# Side-chain swaps in a nanobody against an ABC transporter ATP-binding protein

The target was an ABC transporter ATP-binding protein from Propionibacteriales.

Target sequence: MSTLHAAGVWVSDGRRMLLAPTTASVSTGEIVAVHGDPGHRHTLFALALGGRLAEARGEVDVDGDASAATRQRQVALVDVPGVSEPDDVSALTTVVGEELAMAGRPAGRGPVDHWLTTNGLRPHRDDRIEDLPAGLRTLALARLASLRPGVQFLVLALPERNGIDPEAWLEDAIALADAGFGVLATMSTGIARHVERDHPGIRTVPFGNAEFTGAEFTGAEPDDDEPRTTEDDR

Starting nanobody: QVQLVESGGGLVQAGGSLRLSCVVSGSSFSFSMAGWYRQAPGKQRELVAAINWYGATTYVDSVKGRFTISKDNAKKTVYLQMNSLKPEDTADYFCNLDDGLPDDEEVWGQGTQVTVSS

Structure prediction before any mutation:
Amino acid sequence: MSTLHAAGVWVSDGRRMLLAPTTASVSTGEIVAVHGDPGHRHTLFALALGGRLAEARGEVDVDGDASAATRQRQVALVDVPGVSEPDDVSALTTVVGEELAMAGRPAGRGPVDHWLTTNGLRPHRDDRIEDLPAGLRTLALARLASLRPGVQFLVLALPERNGIDPEAWLEDAIALADAGFGVLATMSTGIARHVERDHPGIRTVPFGNAEFTGAEFTGAEPDDDEPRTTEDDR
Amino acid sequence: QVQLVESGGGLVQAGGSLRLSCVVSGSSFSFSMAGWYRQAPGKQRELVAAINWYGATTYVDSVKGRFTISKDNAKKTVYLQMNSLKPEDTADYFCNLDDGLPDDEEVWGQGTQVTVSS
């Protein structure tokens, strides 16, 4: 069992907080939902978890190893907006071939066609990524990312942004967790309430929220005691 | 590390029915294409039915309308419901998982015998 842990992760552009201090963890075999209003915080948190955002503050580690290289190898960012989305005009065969090659697997025409057939995607082989049903695209990319050597965690940012039914991607996330991956998905708070109601075994955790904490700072709660400014050094 | 265990075979009269089960352990069952194959004495193994992880199914023409493949992800089990059985269906039936990666491991069970008497 391995654990990806984020402790008080935040991002600022020097004038305002783009991601307020957020704490969450996911172990292999587990699913965690991190929620808040849609916006760049979802992508920024995913980048920080994946070791791809040098500007991020706070701590991210896998089993106490905070190196970006470990996170880059072990954490796959799946279909993250502006980060790991495939080129909209790329054919599905091209994307599958590239992902299989990244995983060190045969990636010629035969192997790609076999993979597409096995995954029920052969009719879409020449379709552009933008023309795929969003649920099929995200699941295919998650499955392919799980093949890369060393990947233990899969991170999805706002999977519902493409009109994906939450139940469709949750079933896929459950299957990935059953396969031994840690799955962290960021989502809107409304979707997280749906998840809490229908899937009580999935932990939900809010993003940090500076406006939210104005009243709490007067109360001095132990788990939210110092996130006021950039002075908080963890 | 993947194991497949077939069951449900036996002797049945023509026109009868059998339900085969294949229980999977040690793999990501939900992501694999599952298939039932059969092999009669002296013949090559042939695909009978397959179901991909999205639930789409494929059948060989000789069993269409008589056989139904299904799966239960929670039980990690693949089923083959065989109705209107004919003597020509007599064979060893094998379950297979295919993860879509041709550079490794076809995983096969030991099979279950189906005998259809005339």

All structures and binding effects described here were computed, and would need to be confirmed by experiment.

## The CDR1 and CDR3 contacts

The first candidate combined S30G, F31I and M33Q in CDR1 (numbered sequentially along the chain) and was a poorer predicted binder than the starting nanobody. Originally, binder S30 lay against target A175, F31 against target R143, A175 and L176, and M33 against target T118. The candidate could not be placed reliably, so its new contacts were unknown and no single swap could be blamed. The starting nanobody remained the parent sequence.

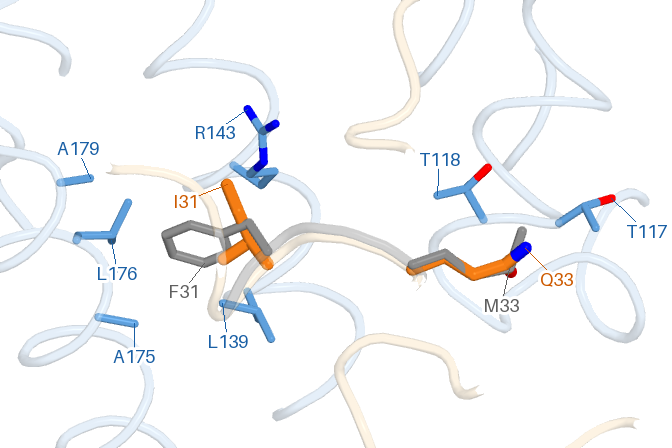
F31I and M33Q laid onto the parent pose near target T118, R143, A175 and L176, with old side chains gray, new ones orange and target residues blue. Here and below, any dashes link polar atoms that lie close in one sampled model; the text goes by what most predictions agree on, which may be fewer bonds.

Together, S28N, M33Q and D104E were expected to reduce affinity. In the parent sequence, S28 grazed target A179, M33 met target T118 and D104 formed a salt bridge with target R105. Again no dependable pose emerged. Both rejected candidates contained M33Q, which cast suspicion on that swap without isolating it.

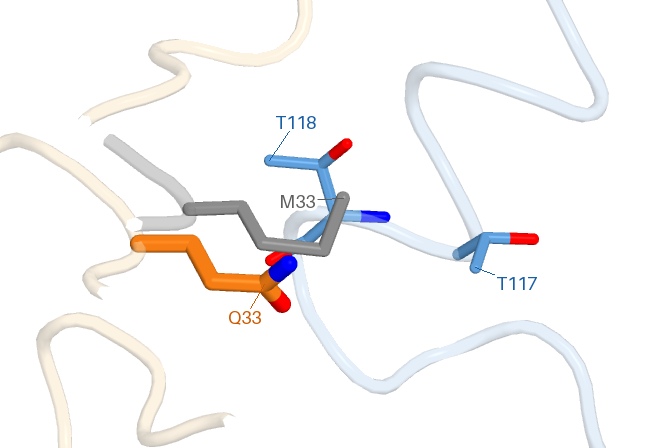
M33Q beside target T117 and T118.

A candidate carrying F31L, D98G and D104W was predicted to diminish binding sharply. It removed the aromatic ring at binder position 31, the side chain that hydrogen-bonded to target H114 and a carboxylate paired with target R105. Any of these losses could have mattered, and the resulting binding mode was uncertain.

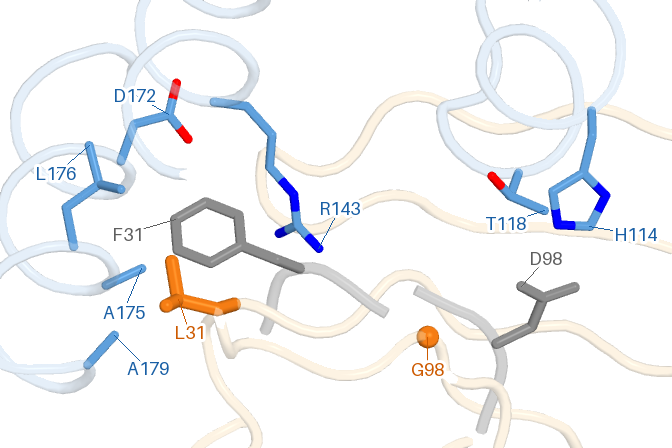
F31L and D98G with target H114, T118, R143, A175 and L176.

The CDR3 swap P102V was expected to enhance affinity. Proline had rested against target P111 and H114, and valine kept both contacts while also reaching target P106. Its branched, nonpolar side chain plausibly suited this proline-rich surface, although a freer backbone may also have helped. V102 entered the parent sequence.

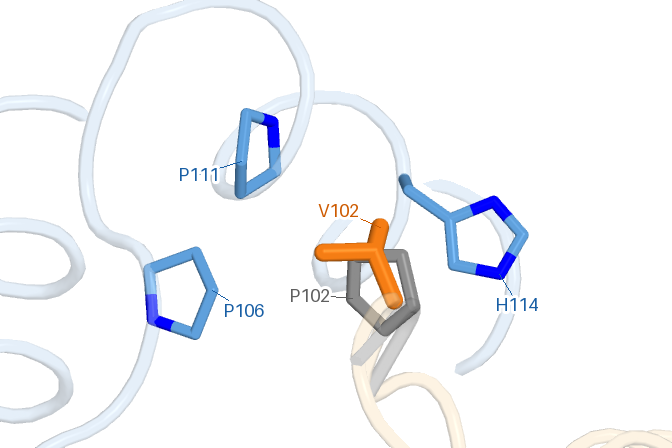
P102V with target P106, P111 and H114.

On its own, S28N left predicted binding essentially unchanged. This CDR1 serine had no consistent partner in the parent sequence, and asparagine only brushed target A179, as might be expected at the rim of an interface. Binder W53 gained contact with target R143, but the swap was not retained.

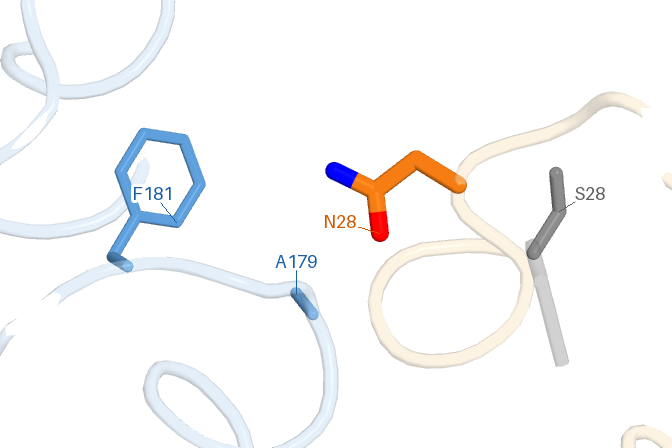
S28N near target A179 and F181.

Lengthening a CDR3 acid through D104E gave a poorer predicted binder. Glutamate preserved the salt bridge with target R105, and binder Y54 even gained a hydrogen bond to the backbone of target G120. The contacts therefore did not explain the preference for aspartate, which stayed.

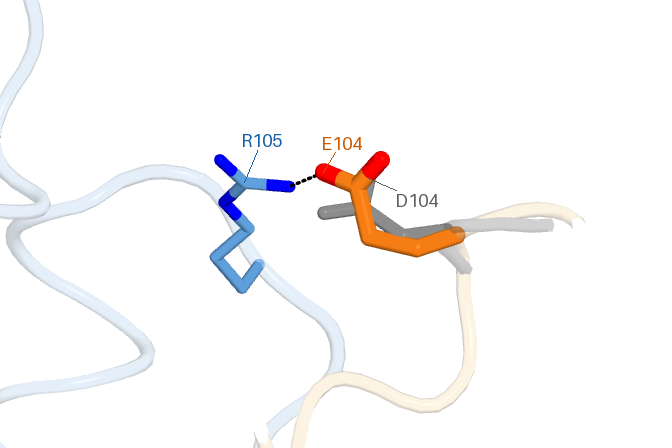
D104E beside target R105.

G100T, also in CDR3, was expected to reduce affinity greatly. The binder's glycine had skimmed target P111, H114, W115 and T118, whereas the threonine candidate found no convincing placement. There may have been too little room for a side chain, or the loop may have needed a backbone conformation that glycine adopts most easily.

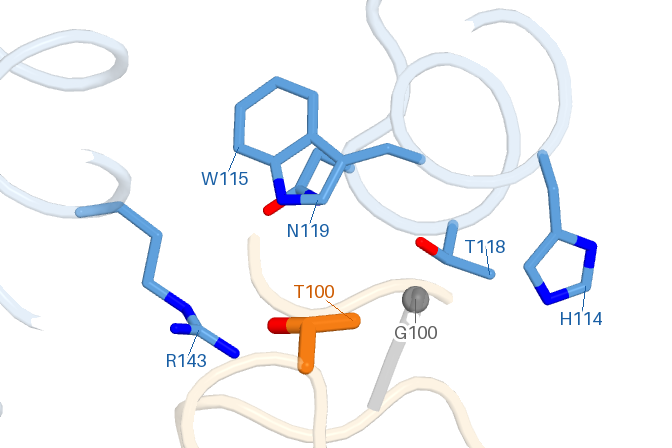
G100T laid onto the parent pose among target H114, W115, T118, N119 and R143.

## CDR1 and CDR2 around target N119 and R143

The combination of S30L in CDR1 with N52A and A56Y in CDR2 was predicted to boost binding substantially. Where serine had hardly reached target A175, L30 nestled against target R143, L176 and A179. A52 settled against target N119, replacing asparagine's glancing contacts, and Y56 reached target G120 from a previously unengaged position.

Elsewhere, binder S32 gained contact with target T118 and a hydrogen bond to N119, and binder W53 met target R143, while binder F31 lost its packing against target R143, L176 and A179. Leucine thus appeared to take over a largely nonpolar helical patch, although its share of the gain could not be separated. All three swaps passed into the parent sequence.

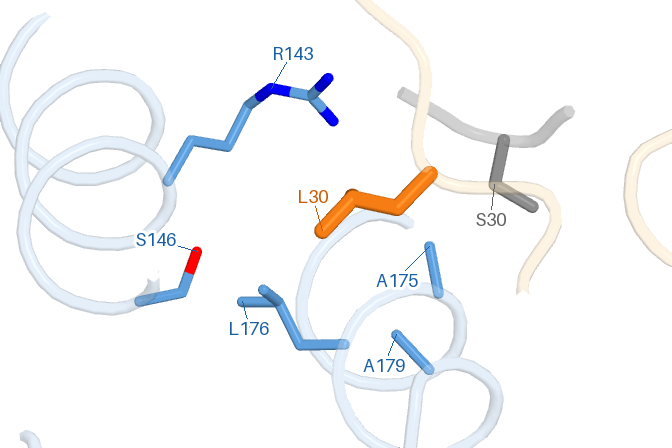
S30L with target R143, S146, A175, L176 and A179.

Introduced alone, M33Q made a much poorer predicted binder and was discarded. Methionine had lain against target T118, and with glutamine the complex could not be modelled with confidence. Exchanging a thioether for a polar amide may have weakened that packing or disturbed the neighboring loops, at least in this sequence background.

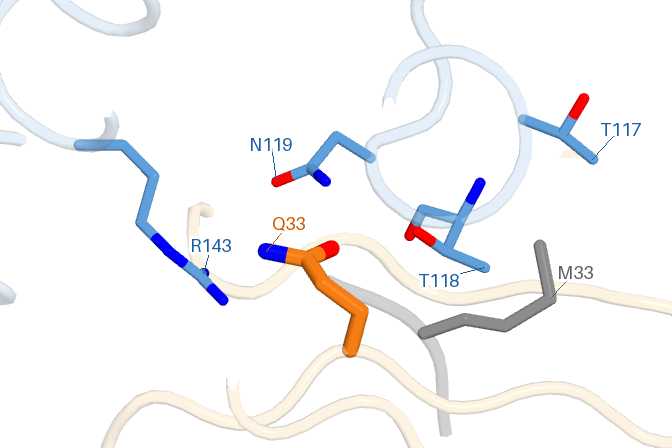
M33Q with target T117, T118, N119 and R143.

W53I, G100W and V102S were jointly predicted to diminish binding severely. Binder W53 had contacted target R143, D172 and A175 and hydrogen-bonded to D172. G100 had sat close to the target helix bearing H114, and V102 had covered target P106, P111 and H114. With no trustworthy new pose, lost packing and crowding at binder position 100 both remained possible causes.

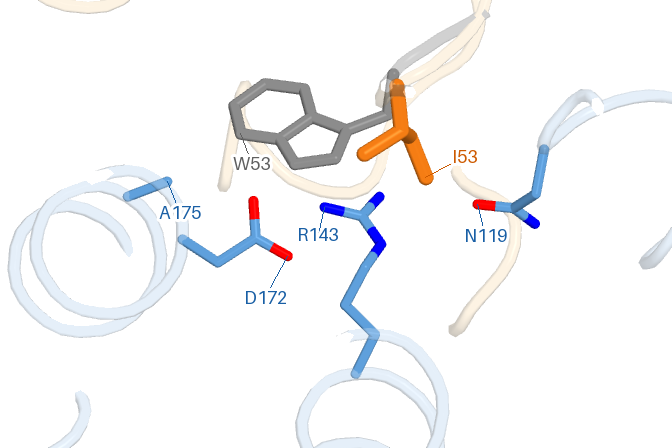
W53I laid onto the parent pose near target N119, R143, D172 and A175.

A candidate with F31I, M33Q and Y54T was a better predicted binder. I31 kept a hydrogen bond to target R143 through its backbone, which required no aromatic ring, and Q33 lay against target T118 as methionine had. Y54 had contacted target N119, L121, L136, L139 and R143, with hydrogen bonds to D172 and the backbone of L139 and A140. T54 merely skirted target N119, G120 and L136.

Meanwhile, binder W53 gave up its hydrogen bond to target D172 and its contact with A175, instead meeting target L139 and N119 and hydrogen-bonding to the latter. The smaller threonine may have made room for the indole, but no candidate isolated that effect. All three swaps were carried forward, including the M33Q that had been so costly alone, which suggested that its effect depended on its neighbors.

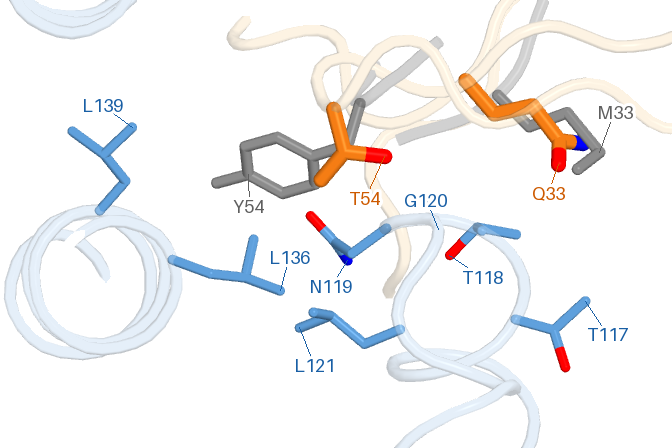
Y54T and M33Q with target T118, N119, G120, L121, L136 and L139.

## The rim near target A179 and the adjoining loops

In this parent sequence, S28N was expected to reduce affinity. Serine now rested against target A179, whereas asparagine held no stable contact. Binder L30 also shifted from target R143, L176 and A179 toward D178, while binder I31 picked up target A175 and A179. The formerly neutral swap may have become unfavorable because it now displaced a well-seated leucine.

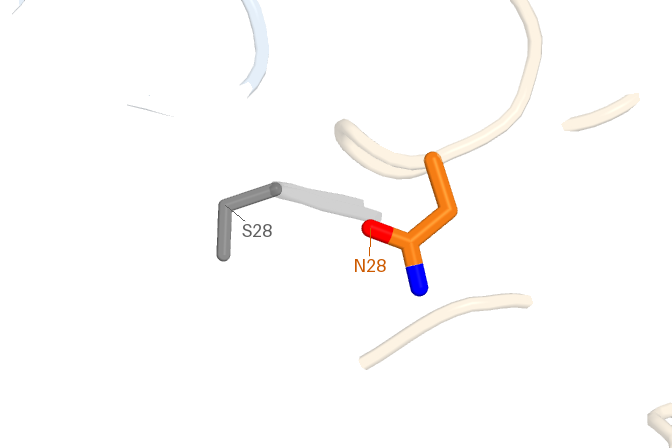
S28N with the parent binder laid onto the new pose and no target residue near enough to draw.

Combining S28D, T54V and G100L produced a far poorer predicted binder, whose position on the target was unresolved. The swaps put a charge where serine had met target A179, removed a hydroxyl near target N119 and added bulk beside target H114, W115 and T118. The result agreed with the earlier glycine replacements, without proving G100L responsible.

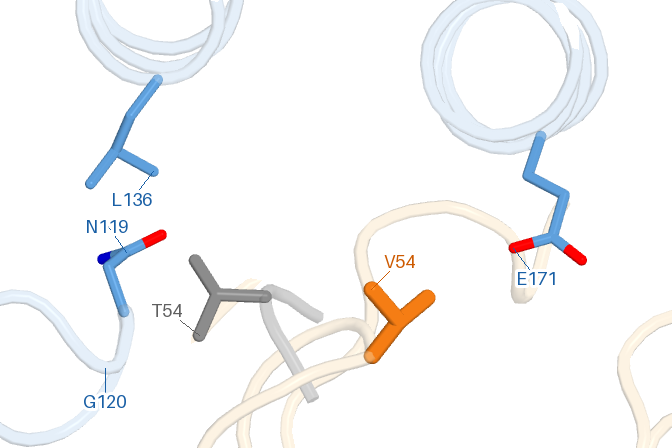
T54V laid onto the parent pose near target N119, G120, L136 and E171.

F29I in CDR1 made no appreciable difference to predicted affinity. Both side chains only grazed target A179, suggesting little direct role in binding. Binder S32 gained packing against target N119, but the parent sequence was kept.

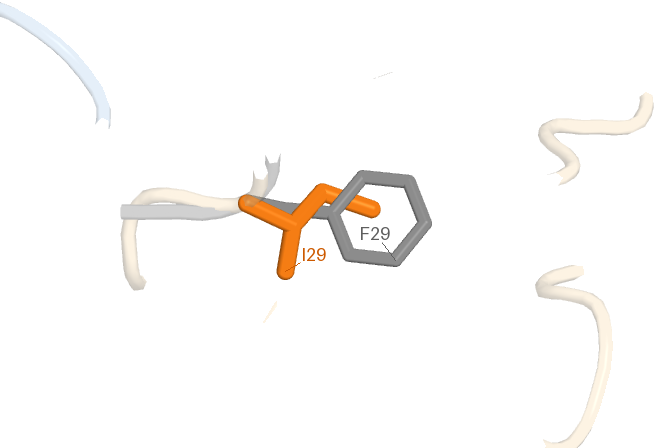
F29I, with no target residue near enough to draw.

The swaps L30Y, S32H and Y56Q were predicted to diminish binding markedly. Leucine had spanned target R143, A175, L176 and A179, of which tyrosine retained only A179. H32 kept the hydrogen bond to target N119 but leaned on target W115 and N119 instead of T118. Q56 preserved the contacts with target G120 and P123, and binder W53 lost target D172. A poor fit of the larger, more polar tyrosine at position 30 was plausible, though not tested separately.

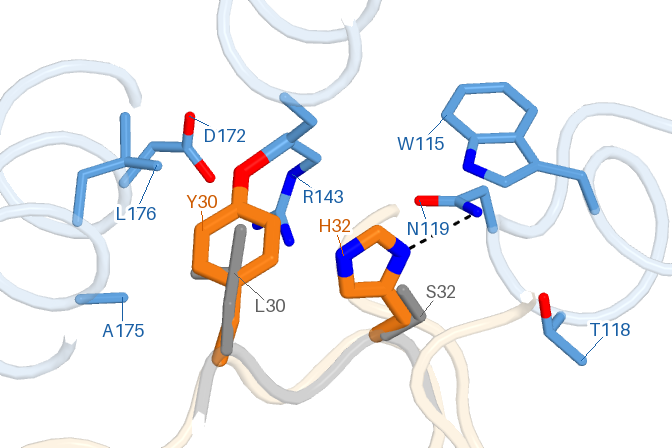
L30Y and S32H with target W115, T118, N119, R143, D172, A175 and L176.

## The interface as a whole

The best design overall carried S30L, F31I, M33Q, N52A, Y54T, A56Y and P102V. It was a far better predicted binder than the starting nanobody, and its interface was modelled with confidence.

Final sequence: QVQLVESGGGLVQAGGSLRLSCVVSGSSFLISQAGWYRQAPGKQRELVAAIAWTGYTTYVDSVKGRFTISKDNAKKTVYLQMNSLKPEDTADYFCNLDDGLVDDEEVWGQGTQVTVSS

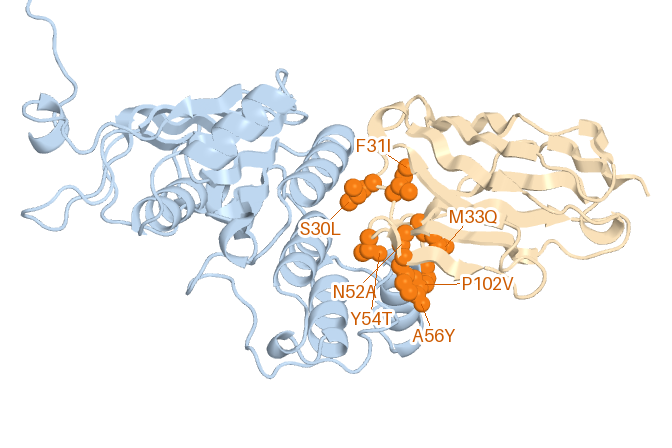
The final complex, with the target pale blue, the binder pale orange and side chains that differ from the start shown as orange spheres.

In CDR1, the predictions favored an aliphatic L30 on the target patch formed by R143, A175, L176 and A179, flanked by small serines at 28 and 32. In CDR2, they favored a large aromatic W53 between small residues at 52 and 54, with Y56 lying over target G120 and P123. Binder S32 and W53 both supplied hydrogen bonds to target N119.

In CDR3, the preferred design placed nonpolar L101 against target L147 and V102 against target P106, P111 and H114. Its aspartates served polar partners, with D98 hydrogen-bonding to target H114 and both D103 and D104 pairing with target R105. Framework K76 added a salt bridge to target D178.

The predictions argued against adding a side chain at binder G100, lengthening D104, or placing asparagine at 28 once serine was engaged there. Candidates that replaced L30, W53 or D98 also fared badly, though always alongside other swaps. Glutamine at 33 was favored only in company with I31 and T54, so the predictions supported keeping those three together.